# Mutating a nanobody against a bacterial response regulator

The surface this nanobody covers is mostly helix and loop, with hydrophobic side chains lying beside charged ones. It belongs to a response regulator transcription factor from an Actinomycetes bacterium. All the structures and binding effects here are computed, and none has been measured.

Target sequence: MADLTPVNVLIAEDHPLFAESVEALLSSEKKIRVIGRAENGEEAARLASDLRPDVVLMDISMPVLDGFEAARQIREALPDTCILFLTGSNSPADLEQADAAGASGYVTKDRIATELVDAIFDAASC

Starting nanobody: DVQLVESGGGLVQPGGSLRLSCAASESIFKDYAMAWYRQGPGEQRELVAVILNIGIAVYADSVKGRFTISRDNAKNMVYLLMSNLRPEDTAVYYCNRLEQEPWGQGTQVTVSS

Here is the predicted structure of the unmutated complex.
Amino acid sequence: MADLTPVNVLIAEDHPLFAESVEALLSSEKKIRVIGRAENGEEAARLASDLRPDVVLMDISMPVLDGFEAARQIREALPDTCILFLTGSNSPADLEQADAAGASGYVTKDRIATELVDAIFDAASC
Amino acid sequence: DVQLVESGGGLVQPGGSLRLSCAASESIFKDYAMAWYRQGPGEQRELVAVILNIGIAVYADSVKGRFTISRDNAKNMVYLLMSNLRPEDTAVYYCNRLEQEPWGQGTQVTVSS
């Protein structure tokens, strides 16, 4: 039987307006459920442990604990939780660090309306 | 390279209205989220409004109900309609592809009695 359960998503983004943009975009998707929001990397790791999302949308640049380090901590503790990075940068260095942190994918913030939903579904099968 | 040119700023009395425009040199807007930022005197640049290429718009709490972001992808334009302006809205306003370099020169909005 096909799995009809929504993909549970945690948003880790310190900028409240961008986080609101992501939530607004995802609210039209019946197969995606935003189950929490973190504003820094330490909070992201804690909420991931508590909520056990299928996918974490992880901003690379966050205060307290950056997104790469938060991703490493989440992947170590929760190997079934997949990481999808959000970034304002297209740099090859960021892509390499995302792979090293165990990410399932990478989407630039300016392309979320075009790419994010498909990227979440792709990441959920990590 | 894409160029972004802001215009439409000026001096206005409190309670007044202005419409800012953002023009691109190339047809980039249809695939990208666009945003307006502002930077007041002695302040850091802050995000004011975001519009996704599919038309979803979100606003900072300080401008909700007073500002409307819109886009015309056929003309490669993004707009910010500002109503009921307050002295605290005084700033240089910038449009951008969510913090992508380079930034334009911006357009000055001054609200004073």
């Amino acid at each position: 039987m096909a799995d009809l359960t929504p993909v549970n998503v945690l948003i880790a983004e310190d900028h409240p307006l961008f986080a609101e943009s992501v939530e607004a975009l995802l609210s039209s998707e019946k197969k995606i459920r935003v189950i929490g929001r973190a504003e820094n990397g330490e909070e992201a790791a804690r909420l991931a442990s508590d909520l056990r999302p299928d996918v974490v949308l992880m901003d690379i640049s966050m205060p307290v604990l950056d997104g790469f380090e938060a991703a490493r901590q989440i992947r170590e503790a929760l190997p079934d939780t997949c990481i999808l990075f959000l970034t304002g940068s297209n740099s090859p260095a960021d892509l390499e660090q995302a792979d090293a942190a165990g990410a399932s994918g990478y989407v630039t913030k300016d392309r979320i309306a075009t790419e994010l939903v498909d990227a979440i579904f792709d990441a959920a099968s990590c | 390279d894409v160029q972004l040119v802001e215009s439409g700023g000026g001096l206005v009395q409190p309670g007044g209205s202005l419409r800012l425009s953002c023009a691109a040199s190339e047809s980039i807007f249809k695939d990208y989220a666009m945003a307006w930022y502002r930077q007041g005197p002695g302040e850091q640049r802050e995000l004011v409004a975001v519009i996704l290429n599919i038309g979803i718009a979100v606003y900072a709490d300080s401008v909700k109900g007073r500002f409307t972001i819109s886009r015309d992808n056929a003309k490669n334009m993004v707009y910010l309609l500002m109503s009921n302006l307050r002295p605290e809205d005084t700033a240089v306003y910038y449009c951008n592809r969510l913090e992508q370099e380079p930034w334009g020169q911006g357009t000055q909005v001054t609200v004073s009695s």

Numbering runs sequentially along each chain rather than following an antibody scheme. Each round mutates the best design so far, initially the starting nanobody, and is compared with it.

## Round 1: Y32N

The binder's Tyr32, in CDR1, rests against the target's Asp110 and Arg111. Would dropping Y32N from the panel mean missing a better binder?

Result: No, predicted binding declines, so it goes.

The mutant has no reliably modelled position on the target. Small, polar asparagine probably cannot replace the ring's broad surface.

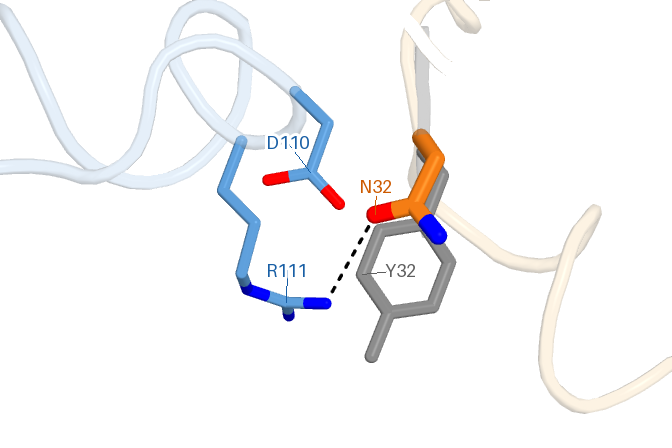
Y32N beside Asp110 and Arg111, with the old side chain gray, the new one orange and target residues blue. Dashes in these pictures mark polar contacts in a single prediction; a bond that most other predictions lack is treated as absent in the text.

## Round 2: L52A

The binder's Leu52, in CDR2, nestles against the target's Leu25, Ile112 and Ala113. Does L52A loosen the hold?

Result: Yes, the predicted hold is reduced, and Leu52 stays.

How this variant docks is uncertain. Alanine's lone methyl group likely leaves the hydrophobic patch underfilled.

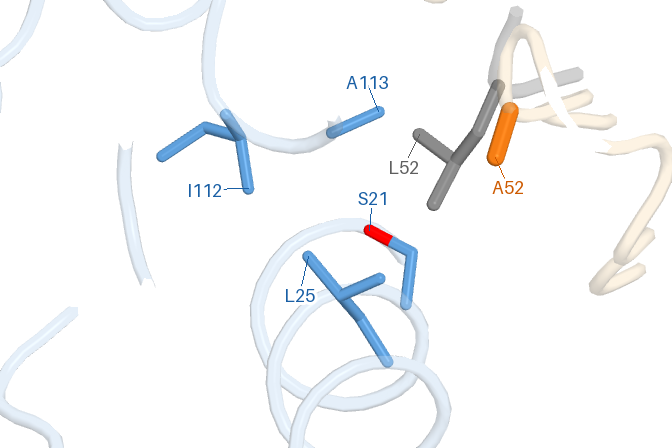
L52A with the target's Ser21, Leu25, Ile112 and Ala113.

## Round 3: Y32W

Y32W enlarges the binder ring that lies against the target's Asp110 and Arg111. Does it hurt or help?

Result: Neither, as predicted binding is about level. Tyr32 remains.

Tryptophan only grazes those residues, and the binder's Asn53 loses its hydrogen bond to the target's Thr114. Given the asparagine result, aromatic bulk may matter more here than close contact.

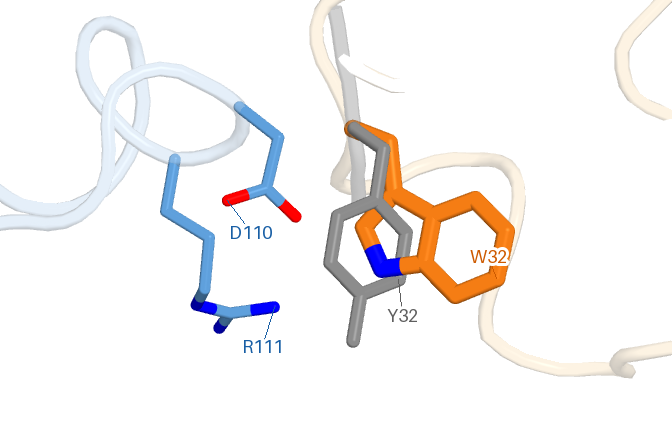
Y32W near the target's Asp110 and Arg111.

## Round 4: L98V

In CDR3, the binder's Leu98 sits against the target's Phe18, Lys109 and Asp110. If we skip L98V, do we miss a better binder?

Result: Yes, it is predicted to bind better, and it becomes the best design so far.

Valine keeps the same partners, so the contacts alone don't explain the gain. A shorter, more rigid hydrophobic side chain may fit more comfortably.

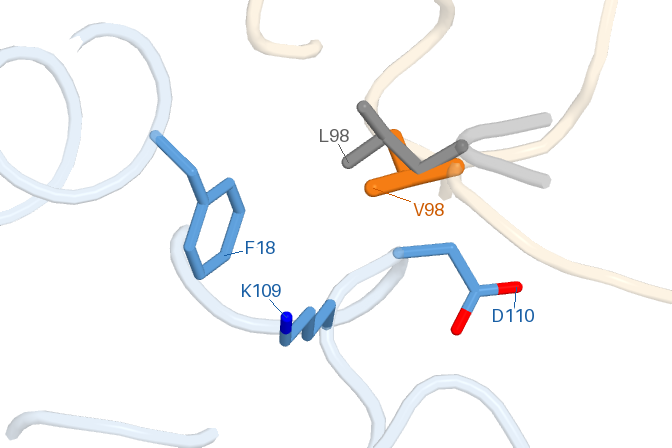
L98V among the target's Phe18, Lys109 and Asp110.

## Round 5: V98A

V98A trims the binder's new valine, which touches the target's Phe18, Lys109 and Asp110. Does that weaken the grip?

Result: Yes, the predicted grip is far weaker. Val98 is retained.

No dependable binding arrangement emerges. The site seems to need more hydrophobic bulk than alanine offers.

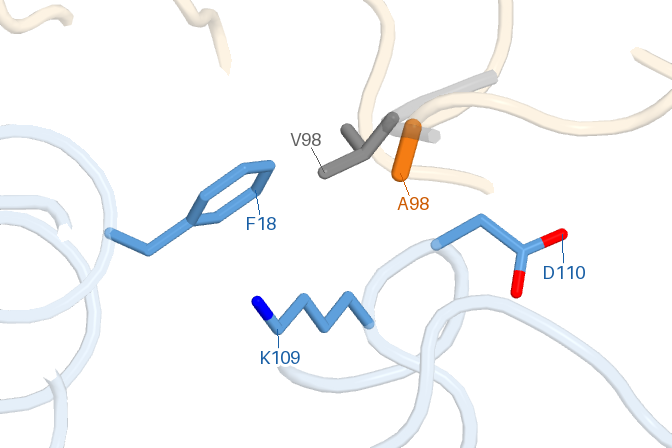
V98A with the target's Phe18, Lys109 and Asp110.

## Round 6: E99D

The binder's Glu99, in CDR3, forms a salt bridge with the target's Lys109. Is E99D a help or a hindrance?

Result: It hurts predicted binding and is set aside.

Aspartate still makes the salt bridge, so charge pairing does not account for the decline. Its shorter reach may suit the site less well.

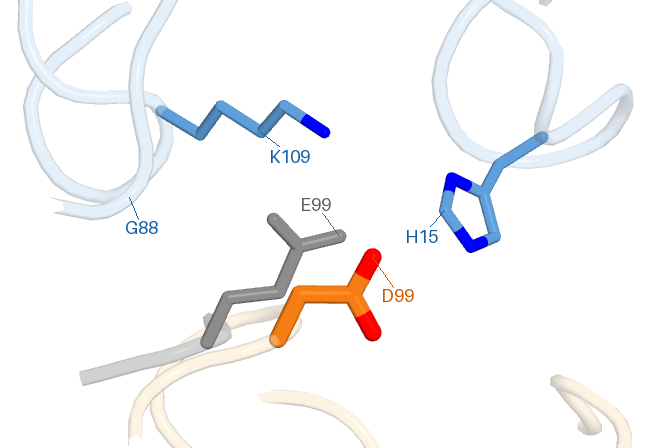
E99D near the target's His15, Gly88 and Lys109.

## Round 7: L52I

L52I moves the branch point of the binder side chain facing the target's Leu25, Ile112 and Ala113. Would leaving it out cost us a better binder?

Result: No, it is expected to bind about the same, so leucine stays.

Isoleucine keeps Leu25 and Ala113 while trading Ile112 for Ser21. Unlike alanine, either larger shape appears to fill the patch adequately.

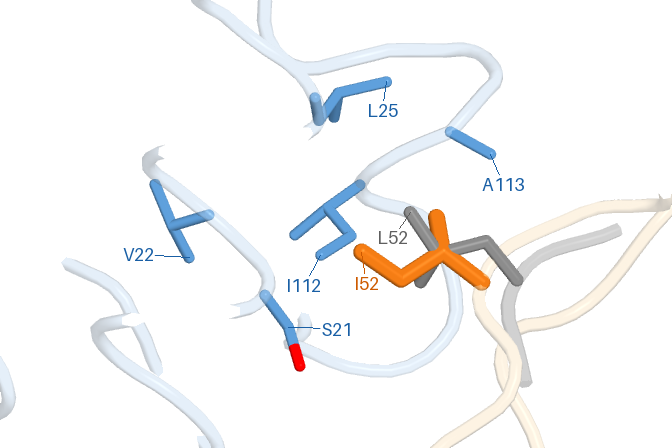
L52I with the target's Ser21, Leu25, Ile112 and Ala113.

## Round 8: D31E

The binder's Asp31, in CDR1, makes a backbone hydrogen bond to the target's Thr114. Does D31E reduce the hold?

Result: No, the computed hold is essentially unaffected. The mutation is not adopted here.

The longer glutamate keeps that bond and reaches the target's Arg111 for a salt bridge. Meanwhile, the binder's Val98 and Gln100 lose contact with the target's Asp110, possibly cancelling the benefit.

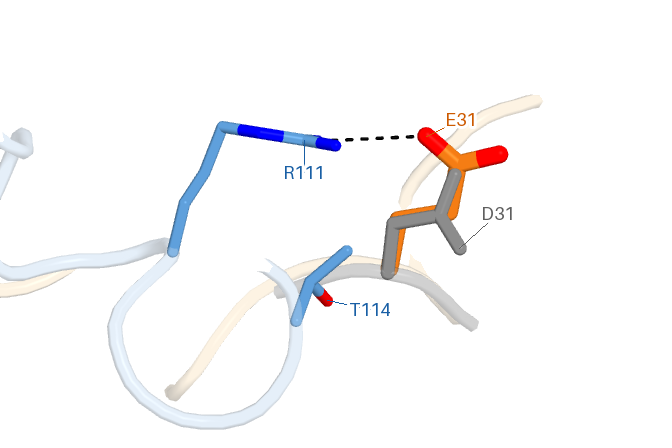
D31E beside the target's Arg111 and Thr114.

## Round 9: V98T

V98T swaps a methyl for a hydroxyl where the binder's Val98 meets the target's Phe18, Lys109 and Asp110. Does binding gain or suffer?

Result: Predicted binding suffers badly, and valine stays.

The complex cannot be modelled with confidence. Threonine has nearly valine's shape, which points to polarity as the problem: burying a hydroxyl beside Phe18 would be costly.

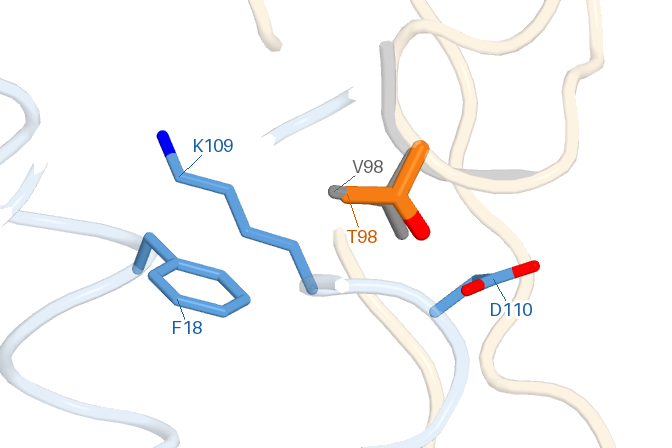
V98T with the target's Phe18, Lys109 and Asp110.

## Round 10: R97Q

The binder's Arg97, in CDR3, lies against the target's Asp110 and forms a salt bridge with it. Would passing over R97Q mean losing a better binder?

Result: No, modelled binding declines, so we keep arginine.

Glutamine still touches Asp110 and hydrogen-bonds to it. A neutral amide is probably a poorer partner for that carboxylate than a positive charge.

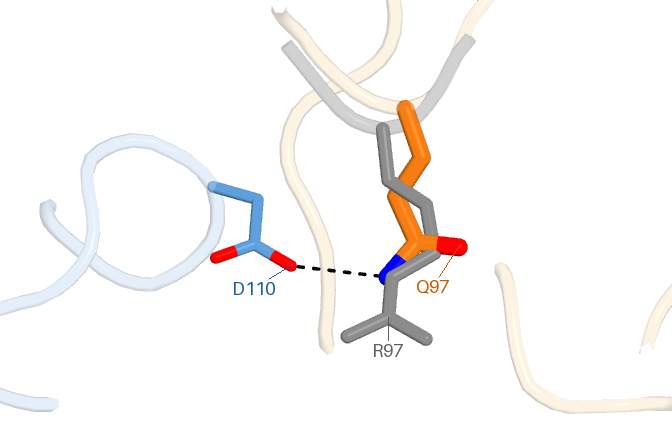
R97Q facing the target's Asp110.

## Round 11: Q100Y

The binder's Gln100, in CDR3, hydrogen-bonds to the backbone of the target's Gly88 and touches Asp110. Does Q100Y make the hold less secure?

Result: No, the predicted hold is about the same. Gln100 is retained.

Tyrosine instead leans on the target's Asn90 and hydrogen-bonds to it, while the binder's Val98 loses contact with Asp110. This looks like a roughly even exchange.

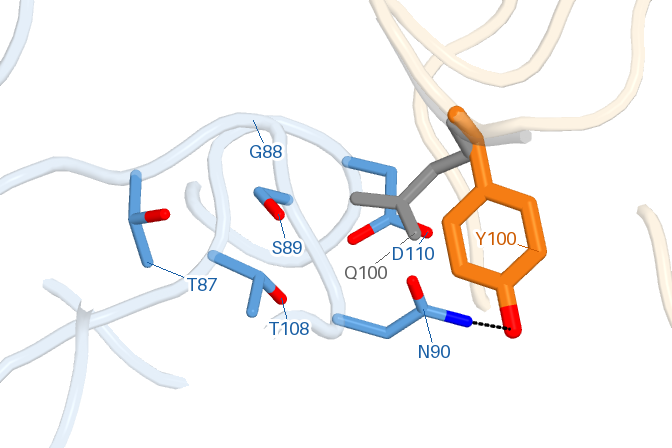
Q100Y near the target's Gly88, Asn90 and Asp110.

## Round 12: D31E+Y32W+V50L

The binder's Asp31 bonds through its backbone to the target's Thr114, Tyr32 rests on Asp110 and Arg111, and Val50, in CDR2, touches Leu17. Does D31E+Y32W+V50L hurt or help?

Result: It helps predicted binding, and all three mutations enter the best design so far.

Glu31 keeps the backbone bond and adds a salt bridge to Arg111. Trp32 brushes Asp110, while Leu50 lightly touches the target's Leu17, Phe18 and Ser21. D31E and Y32W were each about neutral alone, but V50L has no separate test, so the gain could come from it or from the combination.

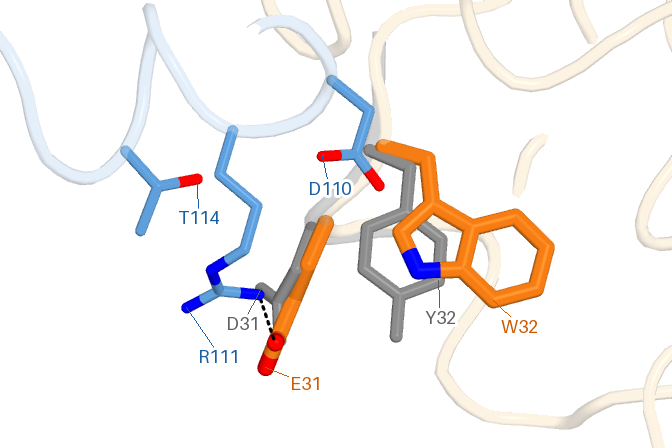
The D31E+Y32W mutations with the target's Asp110, Arg111 and Thr114.

## Round 13: I56T

In CDR2, the binder's Ile56 rests on the target's Ala24. Would we overlook a better binder by dropping I56T?

Result: No, predicted binding falls, and it is dropped.

Threonine only skims Ala24. The binder's Leu50 settles against the target's Phe18, but Glu31 loses its backbone bond to Thr114. A smaller, more polar side chain probably covers this nonpolar stretch of helix less well.

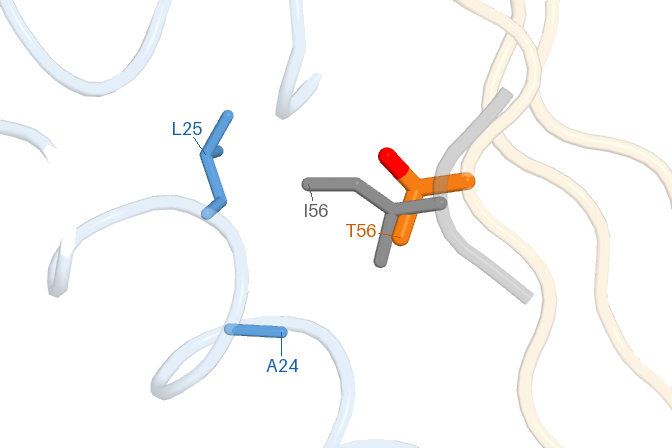
I56T beside the target's Ala24 and Leu25.

## Round 14: N53K

The binder's Asn53, in CDR2, now makes only light contact with the target's Ala113 and Thr114. Does N53K weaken the hold?

Result: Yes, the predicted hold is much weaker. Asn53 stays.

The mutant's placement is unreliable, and such faint original contacts hardly explain so large a loss. Lysine's length or charge may be unwelcome, or asparagine may help shape the loop.

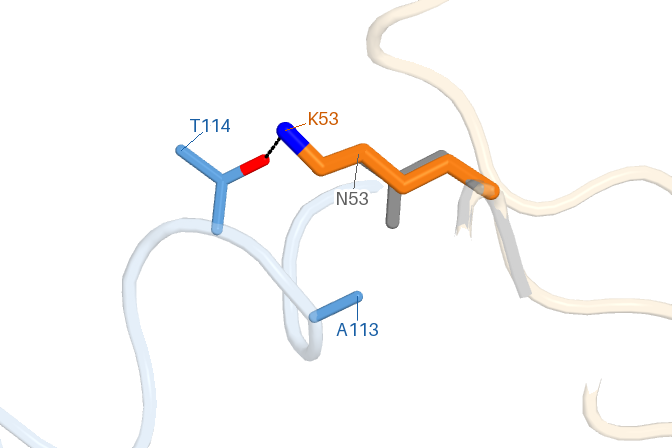
N53K near the target's Ala113 and Thr114.

## Round 15: I54P

The binder's Ile54, also in CDR2, lies against the target's Ala113. Does I54P harm binding or improve it?

Result: It improves predicted binding and joins the best design so far.

Proline itself makes no lasting contact with the target. The binder's Leu50 gains packing against Phe18 and Ser21, and Leu52 trades Ala113 for Ser21, while Glu31 loses its backbone bond to Thr114. Proline restricts the backbone, so it may hold CDR2 in a shape that seats these leucines better.

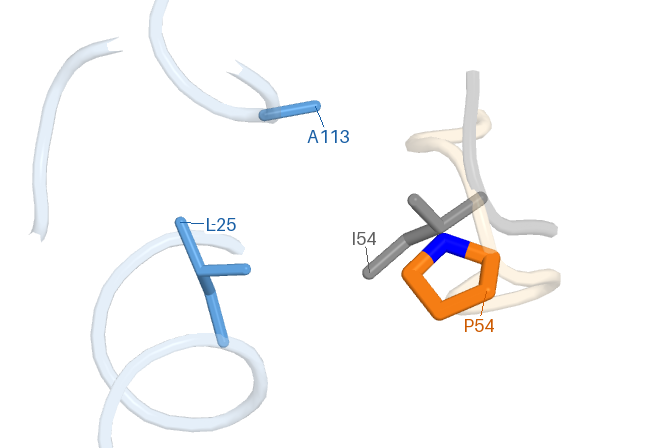
I54P with the target's Leu25 and Ala113.

## Round 16: E99Y

E99Y replaces the binder glutamate that forms a salt bridge with the target's Lys109. Would cutting it from the panel mean missing a better binder?

Result: Yes, it is predicted to bind better, making it the new best design so far.

Tyrosine lies against the target's Phe18 and Lys109. The binder's Val98 picks up contact with Asp110, while Arg97 loses some packing there. Aromatic packing apparently outweighs the salt bridge, and aspartate's earlier decline also suggests that reach and coverage matter more than charge.

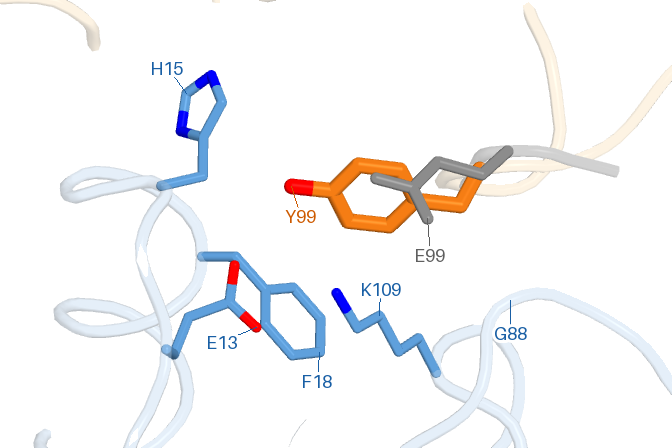
E99Y among the target's His15, Phe18 and Lys109.

## Round 17: V98A

The binder's Val98, now next to Tyr99, touches the target's Phe18, Lys109 and Asp110. Does V98A reduce the hold in this setting?

Result: Yes, the predicted hold is reduced, and Val98 stays.

Alanine loses Phe18 and only grazes Lys109 and Asp110, while the binder's Tyr99 gains contact with the target's His15. The penalty is milder than in round 5, perhaps because the intervening mutations cushion it, but the site still seems underfilled.

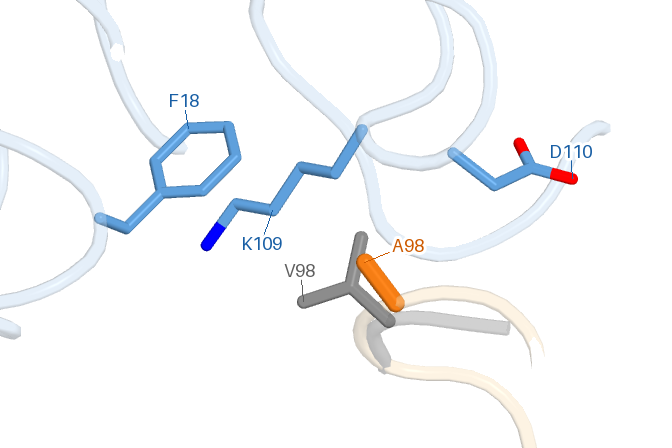
V98A with the target's Phe18, Lys109 and Asp110.

## The final design

The best design overall comes from round 16 and carries D31E+Y32W+V50L+I54P+L98V+E99Y. It is predicted to bind far better than the starting nanobody, with a confidently modelled interface.

Final nanobody: DVQLVESGGGLVQPGGSLRLSCAASESIFKEWAMAWYRQGPGEQRELVALILNPGIAVYADSVKGRFTISRDNAKNMVYLLMSNLRPEDTAVYYCNRVYQEPWGQGTQVTVSS

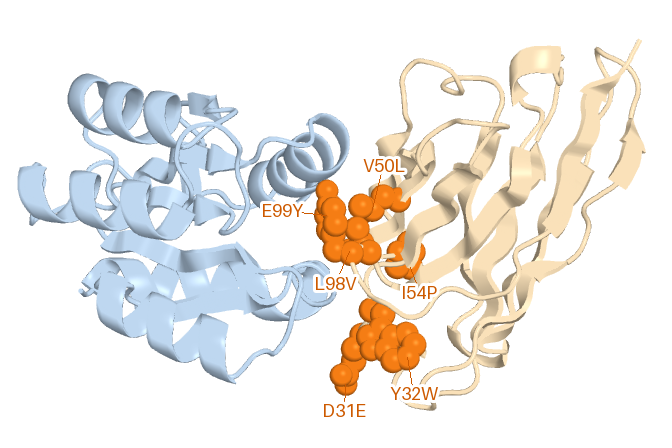
The whole final complex, with the target pale blue, the binder pale orange and the side chains that differ from the start as orange spheres.

## What this target wants from a binder

Around the target's Phe18 and Lys109, the predictions favor a compact hydrophobic valine at binder position 98 and an aromatic tyrosine at 99. Along the helix carrying the target's Leu17, Ser21, Ala24 and Leu25, they favor hydrophobic coverage, with leucine or isoleucine at binder position 52 and isoleucine at 56. The binder's Leu47 and Val58 also cover this area, though neither was varied. Proline at 54 appears to help indirectly.

At the target's Asp110, the predictions favor a positive partner, the binder's Arg97, alongside an untested backbone hydrogen bond from Ala33. Binder position 32 accepts tyrosine or tryptophan, and 100 accepts glutamine or tyrosine. The binder's Glu31 pairs with the target's Arg111, but its predicted benefit appears only together with Trp32 and Leu50.

The predictions argue against alanine at binder positions 52 and 98, threonine at 56 and 98, asparagine at 32, lysine at 53, glutamine at 97 and aspartate at 99. Overall, they favor well-fitted hydrophobic and aromatic side chains, with the charge pair at Asp110 preserved.